# Reading a minibinder interface with a DUF7668 protein

The target is a DUF7668 domain-containing protein from Bacillota.

Target sequence: MNIEQQIKNGVKEIVELLVKEEYRKLEEMNKIGVLTASELSEAILQYGEKLTLPPNQFFDEMDIFKLDNSQKYSEEYSIDFELWSNNRKSDLTLSCEATVNEKNEVNVTIYSVHVL

Starting binder: MSDAELATYFILSLNYPTAAARELERGGGSGAEFRRQKARRLLARLRERLPEFRDPELYDRFKARIEELMEKLA

Computed backbone of the complex, before any changes:
């Protein structure tokens, strides 16, 4: 499976867990980053609408940006994905980080949930 | 948009700059420069909207938070 498809699968897994409100499972899987699970859940609660899954094909449309760095043994990507609520696109953006190890294995983690 | 709605918008928009500042405080990592610059662009956009607040207390509160984050991300 190529790197881009691994990134998309990782983001999809995170989105599915966010929709199910499984923040403890995200922590157990080491998918929470610099913001805490409490901060993420509070942001979504404050938004005031229940997250819903996008249509499956929407996961093919995420914004994946390869970061320029000089580390010769790893690649890093920044991902922005529009979360959905009430079965339509929301103003909430999920930002994720993806890192690629020497074996071309991708790890995707949450960076932020925010508007803009 | 009411001041209450605008305040919620600001609070949610500040999550990304908050994460970026926290990342830098912890030493940063690969890609921290990209995220720092993106956070600064988001803060600049919020700064432009500060005058939409009718309540001067809300204006001052968010202005101070934006300035604090800009300094951390300088």
């Amino acid at each position: 499976m190529n790197i881009e498809q691994q990134i998309k699968n990782g983001v999809k897994e995170i989105v599915e867990l966010l929709v199910k409100e499984e923040y403890r499972k995200l922590e157990e899987m080491n998918k929470i980053g610099v913001l805490t699970a409490s901060e993420l859940s509070e942001a979504i609660l404050q938004y005031g609408e229940k997250l819903t899954l996008p249509p499956n094909q929407f996961f093919d449309e995420m914004d994946i940006f390869k970061l320029d760095n000089s580390q010769k043994y790893s690649e890093e990507y920044s991902i922005d994905f529009e979360l959905w609520s009430n079965n339509r696109k929301s103003d909430l953006t999920l930002s994720c980080e993806a890192t690629v190890n020497e074996k071309n294995e991708v790890n995707v983690t949450i960076y932020s949930v925010h508007v803009l | 948009m009411s001041d209450a709605e605008l305040a919620t918008y600001f609070i949610l928009s500040l999550n990304y700059p908050t994460a970026a500042a926290r990342e830098l405080e912890r030493g940063g990592g690969s890609g921290a420069e990209f995220r720092r610059q993106k956070a600064r662009r988001l803060l600049a956009r919020l700064r432009e909207r500060l005058p939409e607040f009718r309540d001067p207390e809300l204006y001052d509160r968010f202005k101070a938070r934006i300035e604090e984050l800009m300094e951390k991300l300088a």

All structures and outcomes here are computer predictions, and none has been confirmed by experiment.

## The binder's first two helices

If we introduce Arg35Glu, Lys38His and Arg45Asn, should we expect the binder to improve? In the parent (the best design so far), these helix 2 residues reach across to the target: Arg35 forms salt bridges with Glu76 and Glu97, Lys38 pairs with Asp80, and Arg45 rests on Leu116.

Result: No, expect a large decline. The salt bridges vanish, Glu35 sits near the target's like-charged Glu97, and His38 and Asn45 find no steady partner. This acidic patch probably needs positive partners.

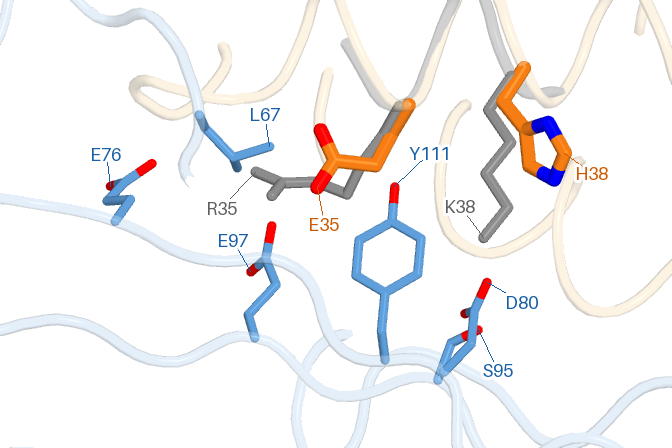
Arg35Glu and Lys38His near the target's Glu76, Asp80 and Glu97, with old side chains gray, new ones orange and target residues blue. These views use one predicted model apiece and draw its polar contacts as dashes; the text follows the consensus of the predictions, so the two can differ.

Are Tyr16Ile, Ala19Gln and Ala20Val, in helix 1, a good idea for binding? Tyr16 covers the target's Ser95, Tyr111, Ser112 and His114. Both alanines make backbone hydrogen bonds to its Tyr111, and Ala19 also touches its Leu35.

Result: No, predicted affinity drops sharply. Ile16 misses the target's Ser95 and Gln19 loses its Leu35, though all three residues still touch its Tyr111. Isoleucine may cover this surface less well than a broad ring.

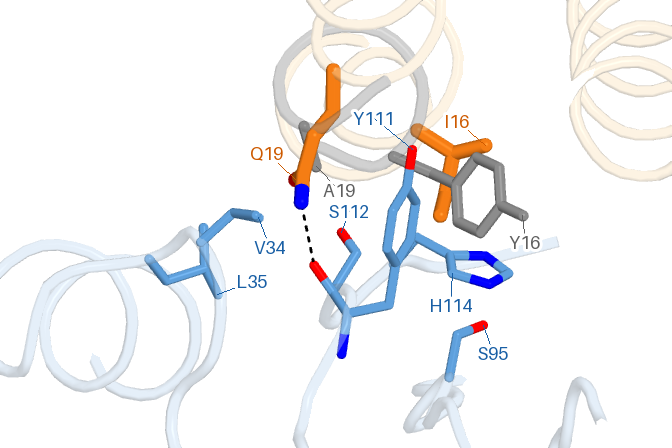
Tyr16Ile and Ala19Gln beside the target's Leu35, Ser95, Tyr111 and His114.

Would Ala19Val, Arg22Lys and Lys38Arg hurt the binder's grip? On the target, Ala19 touches Leu35 and Tyr111, Arg22 bonds to Glu39 and the Val34 backbone, and Lys38 pairs with Asp80.

Result: No, the predicted grip improves, and this candidate becomes the parent. Val19 adds contact with the target's Val34, while Lys22 and Arg38 preserve the salt bridges. Fuller hydrophobic packing is a plausible cause, but no mutation is tested alone.

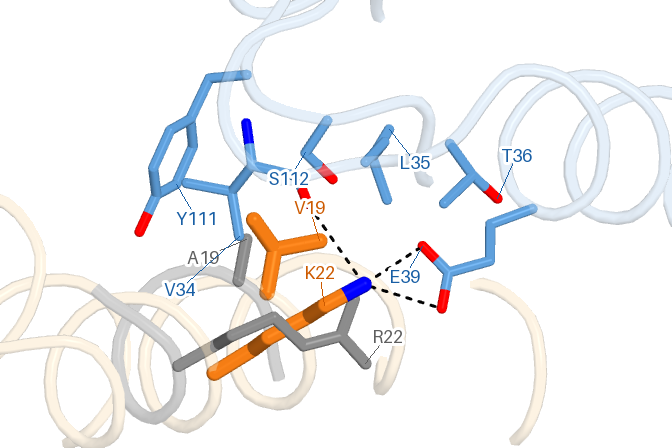
Ala19Val and Arg22Lys with the target's Val34, Leu35, Glu39 and Tyr111.

## Helix 1 and the loop after it

Does binding go up, down or stay flat after Asn15Asp, Ser30Ala and Arg45Lys? Asn15 hydrogen-bonds to the target's Val113 backbone and touches its His114. Ser30, in the binder's loop, bonds to the target's Ser70 and Glu76, and Arg45 lies on its Leu116.

Result: Down, by prediction. Asp15 keeps its backbone bond and adds one to the target's Ser112, but Ala30 has no hydroxyl to bond with and Lys45 loses steady contact. The loop's lost bonds may outweigh the gain.

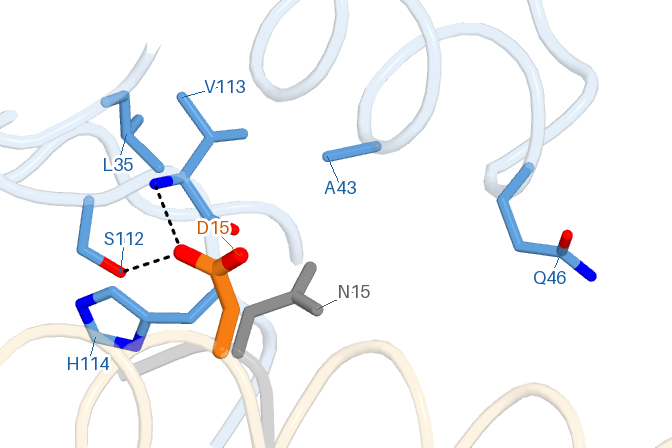
Asn15Asp beside the target's Ser112, Val113 and His114.

Do Leu12Glu, Ala20Arg and Glu23Arg leave binding better or worse than the parent's? Leu12 nestles against the target's Gln46, Tyr47 and Val115, while the Ala20 backbone and Glu23 hydrogen-bond to its Tyr111.

Result: Far worse, as modelled. The candidate cannot be placed reliably on the target, so its contacts are unknown. Burying a charge at position 12 and crowding position 20 are both possible causes.

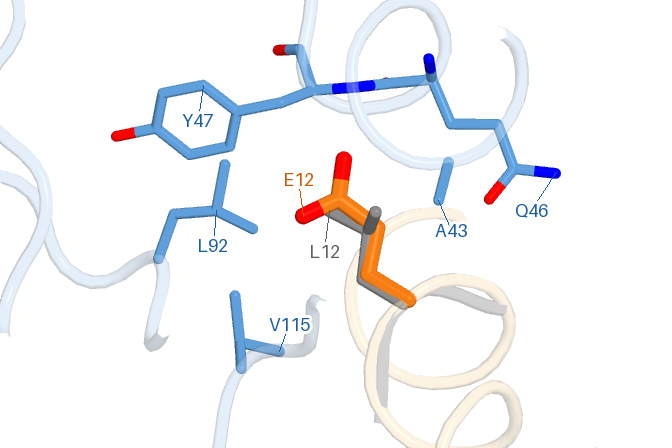
Leu12Glu, laid onto the parent's pose, near the target's Gln46, Tyr47 and Val115.

Might Glu23Leu and Arg26Met make this a weaker binder? Glu23 bonds to the target's Tyr111, despite lying near its acidic Glu97, and Arg26 bonds to its Val34 backbone.

Result: Yes, much weaker in the prediction. Both new side chains touch the target's Val34, but neither keeps its predecessor's hydrogen bond, and the binder's Val19 loses contacts. Those bonds seem to matter more than relief of charge repulsion.

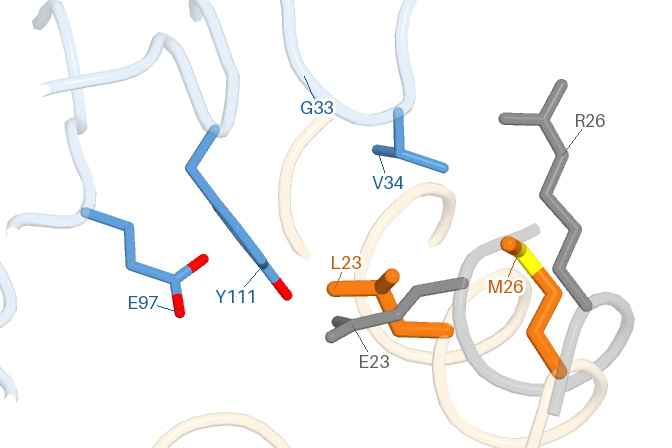
Glu23Leu and Arg26Met around the target's Val34, Glu97 and Tyr111.

Should we expect an improvement from Glu23Val and Ser30Asn? Glu23 touches the target's Val34 and bonds to its Tyr111, while Ser30 bonds to its Ser70 and Glu76.

Result: No, expect a steep decline. Asn30 still bonds to the target's Glu76, but both Val23 and the binder's Ala20 lose their bonds to its Tyr111. A nonpolar residue at 23 again appears to loosen this region.

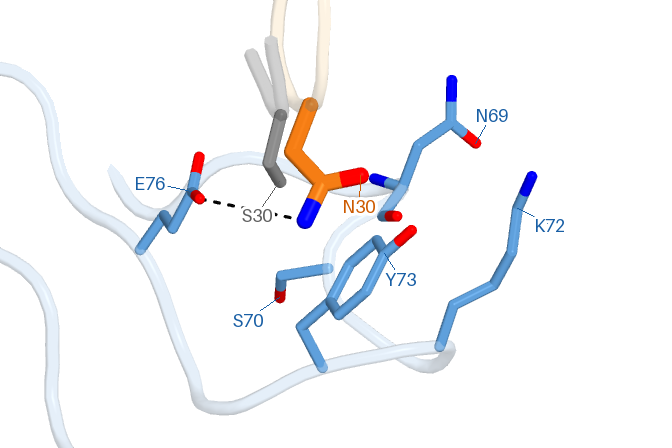
Ser30Asn among the target's Ser70, Tyr73 and Glu76.

Leu12Met, Asn15Ala and Ser30Glu: good idea or bad for binding? On the target, Leu12 meets Gln46, Tyr47 and Val115, Asn15 bonds to the Val113 backbone, and Ser30 bonds to Ser70 and Glu76.

Result: Bad for predicted binding, which falls a long way. Met12 keeps the same neighbors and adds a backbone bond to the target's Val115. Ala15 and Glu30 lose their hydrogen bonds, making them the likelier causes.

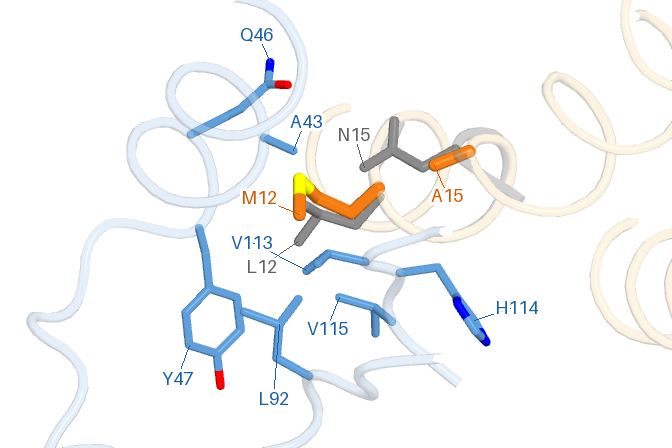
Leu12Met and Asn15Ala beside the target's Tyr47, Val113, His114 and Val115.

Would Ala20Glu and Gly31Pro hurt the grip? Both original residues hydrogen-bond through their backbones, Ala20 to the target's Tyr111 and Gly31 to its Glu76.

Result: Yes, the modelled grip weakens greatly. Glu20 bonds to the target's Tyr111, but Pro31 makes no lasting contact and the binder's Val19 slips off the target's Val34 and Leu35. Proline lacks a backbone NH and restricts the loop, which may explain part of the loss.

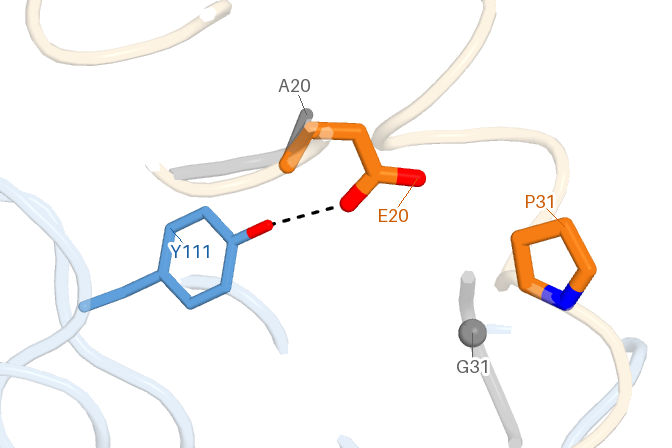
Gly31Pro and Ala20Glu with the target's Tyr111, the parent laid onto the new pose.

Up, down or flat: where does binding go after Lys22Arg and Ser30Pro? Lys22 engages the target's Val34 and Glu39, and Ser30 its Ser70 and Glu76.

Result: Down, according to the model. Arg22 reproduces the lysine's contacts, whereas Pro30 only grazes the target. Losing the serine's hydrogen bonds is the more likely explanation.

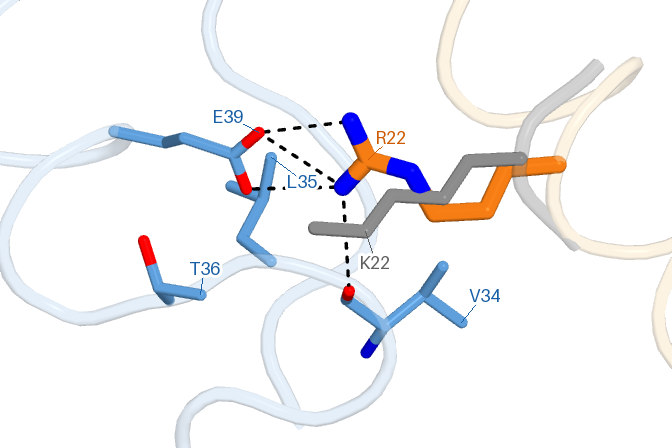
Lys22Arg facing the target's Val34 and Glu39.

## The target's strands and C-terminal end

Is binding better or worse with Ser13Ala and Phe34Tyr? Ser13 bonds to the target's Val115 backbone and touches its Leu116. The binder's Phe34, in helix 2, lies on the target's Phe65, Leu67 and Ser78.

Result: Better, as computed, and both mutations pass into the new parent. Ala13 packs against the target's Val115 and Leu116, and Tyr34 keeps the same partners. The binder's Ser30 swaps its bond to the target's Ser70 for one to Asn69. These contacts do not reveal which mutation helps.

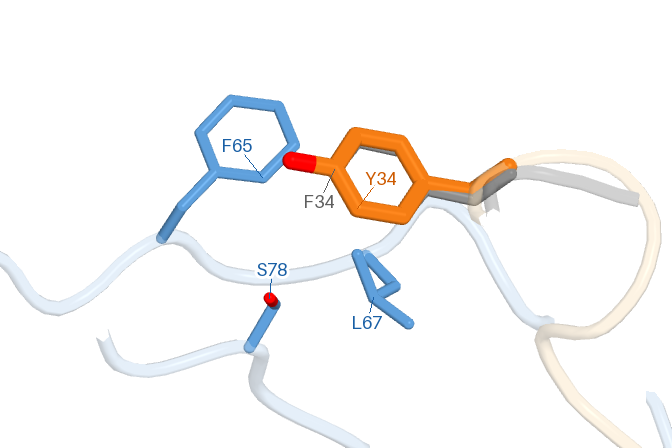
Phe34Tyr against the target's Phe65, Leu67 and Ser78.

Could Arg45Glu and Met70Glu make the binder weaker? Arg45 leans on the target's Leu116, while Met70, in helix 3, has no regular contact with the target.

Result: Not weaker, just about equivalent in prediction, so the parent stays. Glu45 still touches the target's Leu116, and Glu70 remains outside the interface. Position 45 apparently does not need a positive charge.

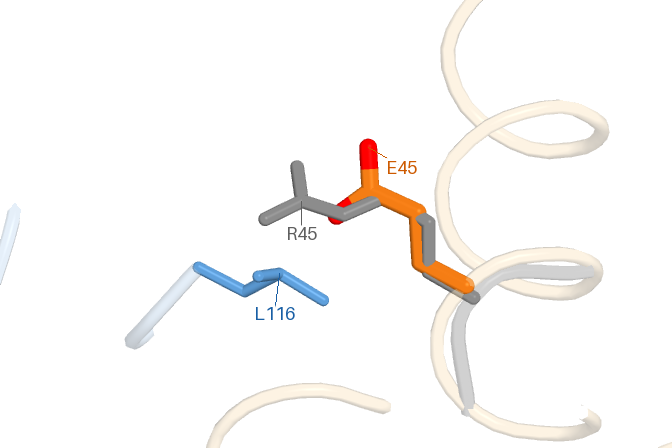
Arg45Glu next to the target's Leu116.

If we make Tyr9Phe, Arg61Met and Lys72Gln, should the binder improve? Tyr9 touches the target's Val115, and the other two sit in helix 3 without steady target partners.

Result: No, expect no meaningful change, and the parent is kept. Phe9 touches the target's Val115 and Leu116, while Met61 and Gln72 stay clear. The hydroxyl at position 9 seems dispensable.

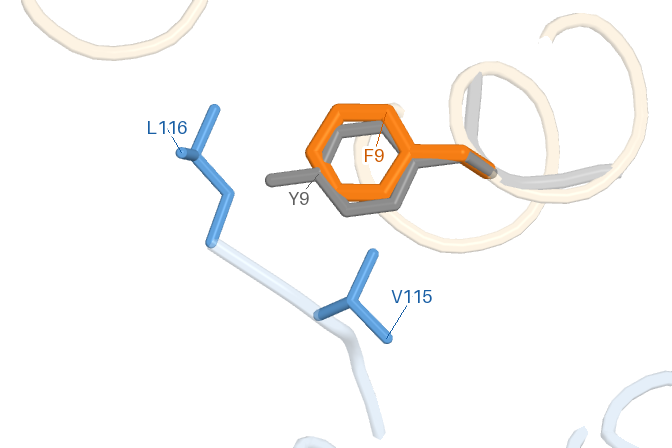
Tyr9Phe beside the target's Val115 and Leu116.

Are Ala13Tyr and Tyr16Gln a good idea? Ala13 sits against the target's Val115 and Leu116, and Tyr16 spans its Ser95, Tyr111, Ser112 and His114.

Result: No, predicted binding falls sharply, and no trustworthy arrangement of the complex emerges. A large ring may not fit at 13, and glutamine probably cannot replace the broad surface of Tyr16.

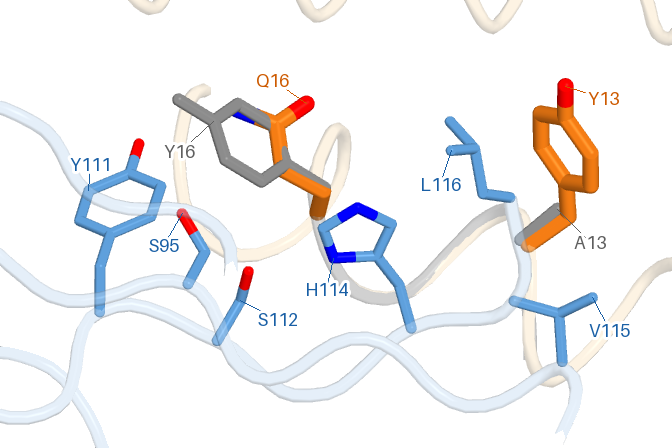
Tyr16Gln and Ala13Tyr with the target's Tyr111, His114, Val115 and Leu116.

Would Tyr9Glu, Arg26Lys and Arg38Met loosen the binder's hold? On the target, Tyr9 touches Val115, Arg26 bonds to the Val34 backbone, and Arg38 pairs with Asp80.

Result: Yes, the predicted hold is far weaker. Glu9 and Lys26 only brush their former partners, and Met38 has no steady contact. Removing the salt bridge likely contributes, though all three positions lose something.

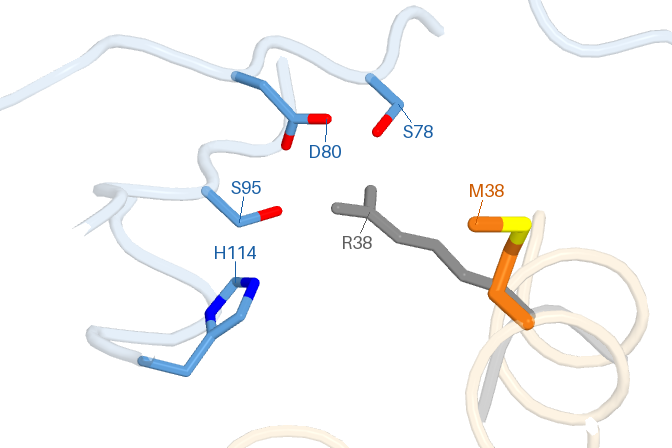
Arg38Met near the target's Asp80, Ser95 and His114.

Does binding rise, fall or stay flat after Ile11Val, Ala13Ser and Leu42Glu? Ile11 skims the target's Gln46, Ala13 touches its Val115 and Leu116, and Leu42 rests on its Leu116.

Result: Roughly flat in the model, so the parent stands. All three new residues make only glancing contact. Helix 2 largely lets go of the target's Leu116, while the binder's Tyr9 gains packing and a hydrogen bond there, perhaps compensating. Tolerance of Ser13 hints, without proof, that Tyr34 supplied the earlier gain.

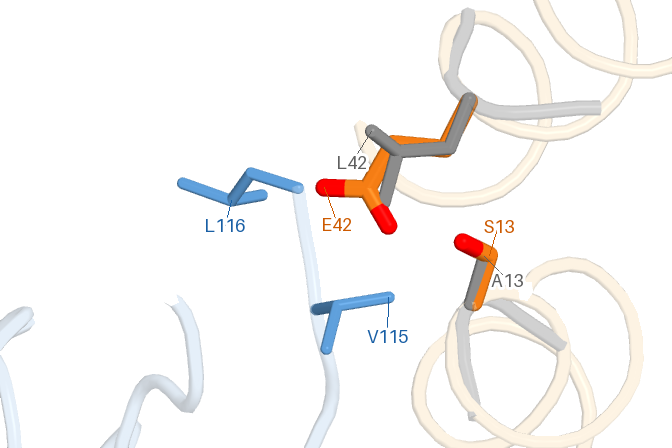
Ala13Ser and Leu42Glu near the target's Val115 and Leu116.

Do Tyr16Arg and Ser30Tyr leave binding better or worse? Tyr16 lies across the target's Ser95, Tyr111, Ser112 and His114, and Ser30 bonds to its Asn69 and Glu76.

Result: Far worse, by prediction. Arg16 bonds to the target's His114 and Leu116 backbone but leaves its other partners. Tyr30 bonds to the target's Asp68 backbone, and both it and the binder's Gly31 lose their bonds to the target's Glu76. The new bonds apparently cannot make up for these losses.

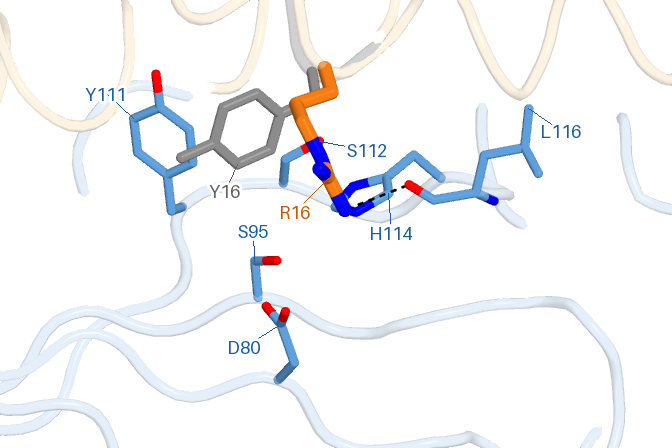
Tyr16Arg among the target's Ser95, Tyr111, His114 and Leu116.

Might Tyr16Met and Glu23Phe give a weaker binder? Both original residues meet the target's Tyr111, Tyr16 as part of its broad footprint and Glu23 through a hydrogen bond.

Result: Yes, a much weaker one is predicted. Met16 retains only the target's Ser112 and His114, and Phe23 makes little contact. The binder's Ala20 also loses its bond to the target's Tyr111, suggesting that hydrophobic bulk alone cannot secure this site.

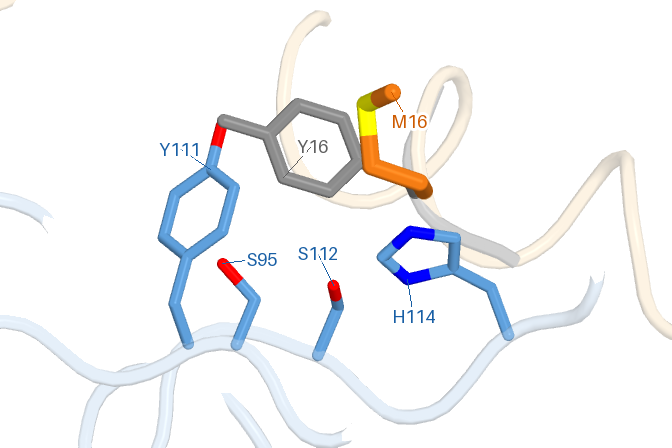
Tyr16Met beside the target's Ser95, Tyr111, Ser112 and His114.

## What the target asks of a binder

The best design carries Ser13Ala, Ala19Val, Arg22Lys, Phe34Tyr and Lys38Arg. Its interface is modelled with confidence, and its predicted binding is far better than the starting binder's.

Final binder: MSDAELATYFILALNYPTVAAKELERGGGSGAEYRRQRARRLLARLRERLPEFRDPELYDRFKARIEELMEKLA

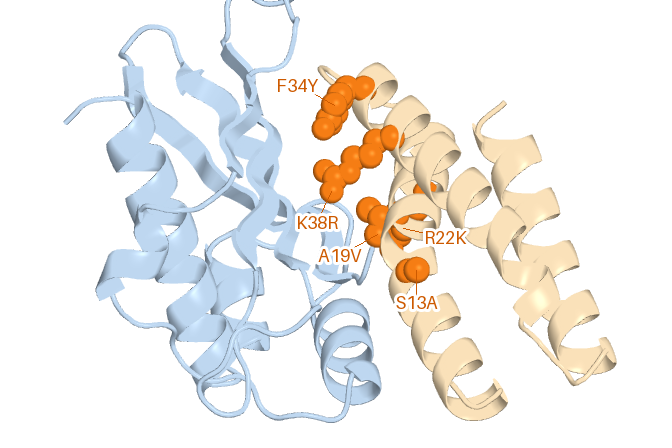
The final complex, with the target pale blue, the binder pale orange and side chains that differ from the start as orange spheres.

Because every candidate combines mutations, preferences at single positions are inferences. Along binder helix 1, the predictions favor a hydrophobic residue at 12 against the target's Tyr47 and Val115, small residues at 13 and 20, and a hydrogen-bonding side chain at 15. Tyr16, Val19 and Glu23 gather around the target's Tyr111. Lysine or arginine at 22 pairs with the target's Glu39, and Arg26 reaches its Val34 backbone.

In the binder's loop and helix 2, the predictions favor Ser30 and Gly31 for bonding to the target's Glu76, and an aromatic ring at 34 over its Phe65 and Leu67. Positive side chains at 35 and 38 complement the target's Glu76, Asp80 and Glu97. Binder positions 11, 42 and 45 and the tested sites in helix 3 look more tolerant, and either tyrosine or phenylalanine serves at 9.

The predictions argue against replacing the binder's Tyr16 or Ser30, putting a nonpolar residue at 23, enlarging the residue at 20, placing proline in the loop, or removing the positive charges that face the target's acidic patch.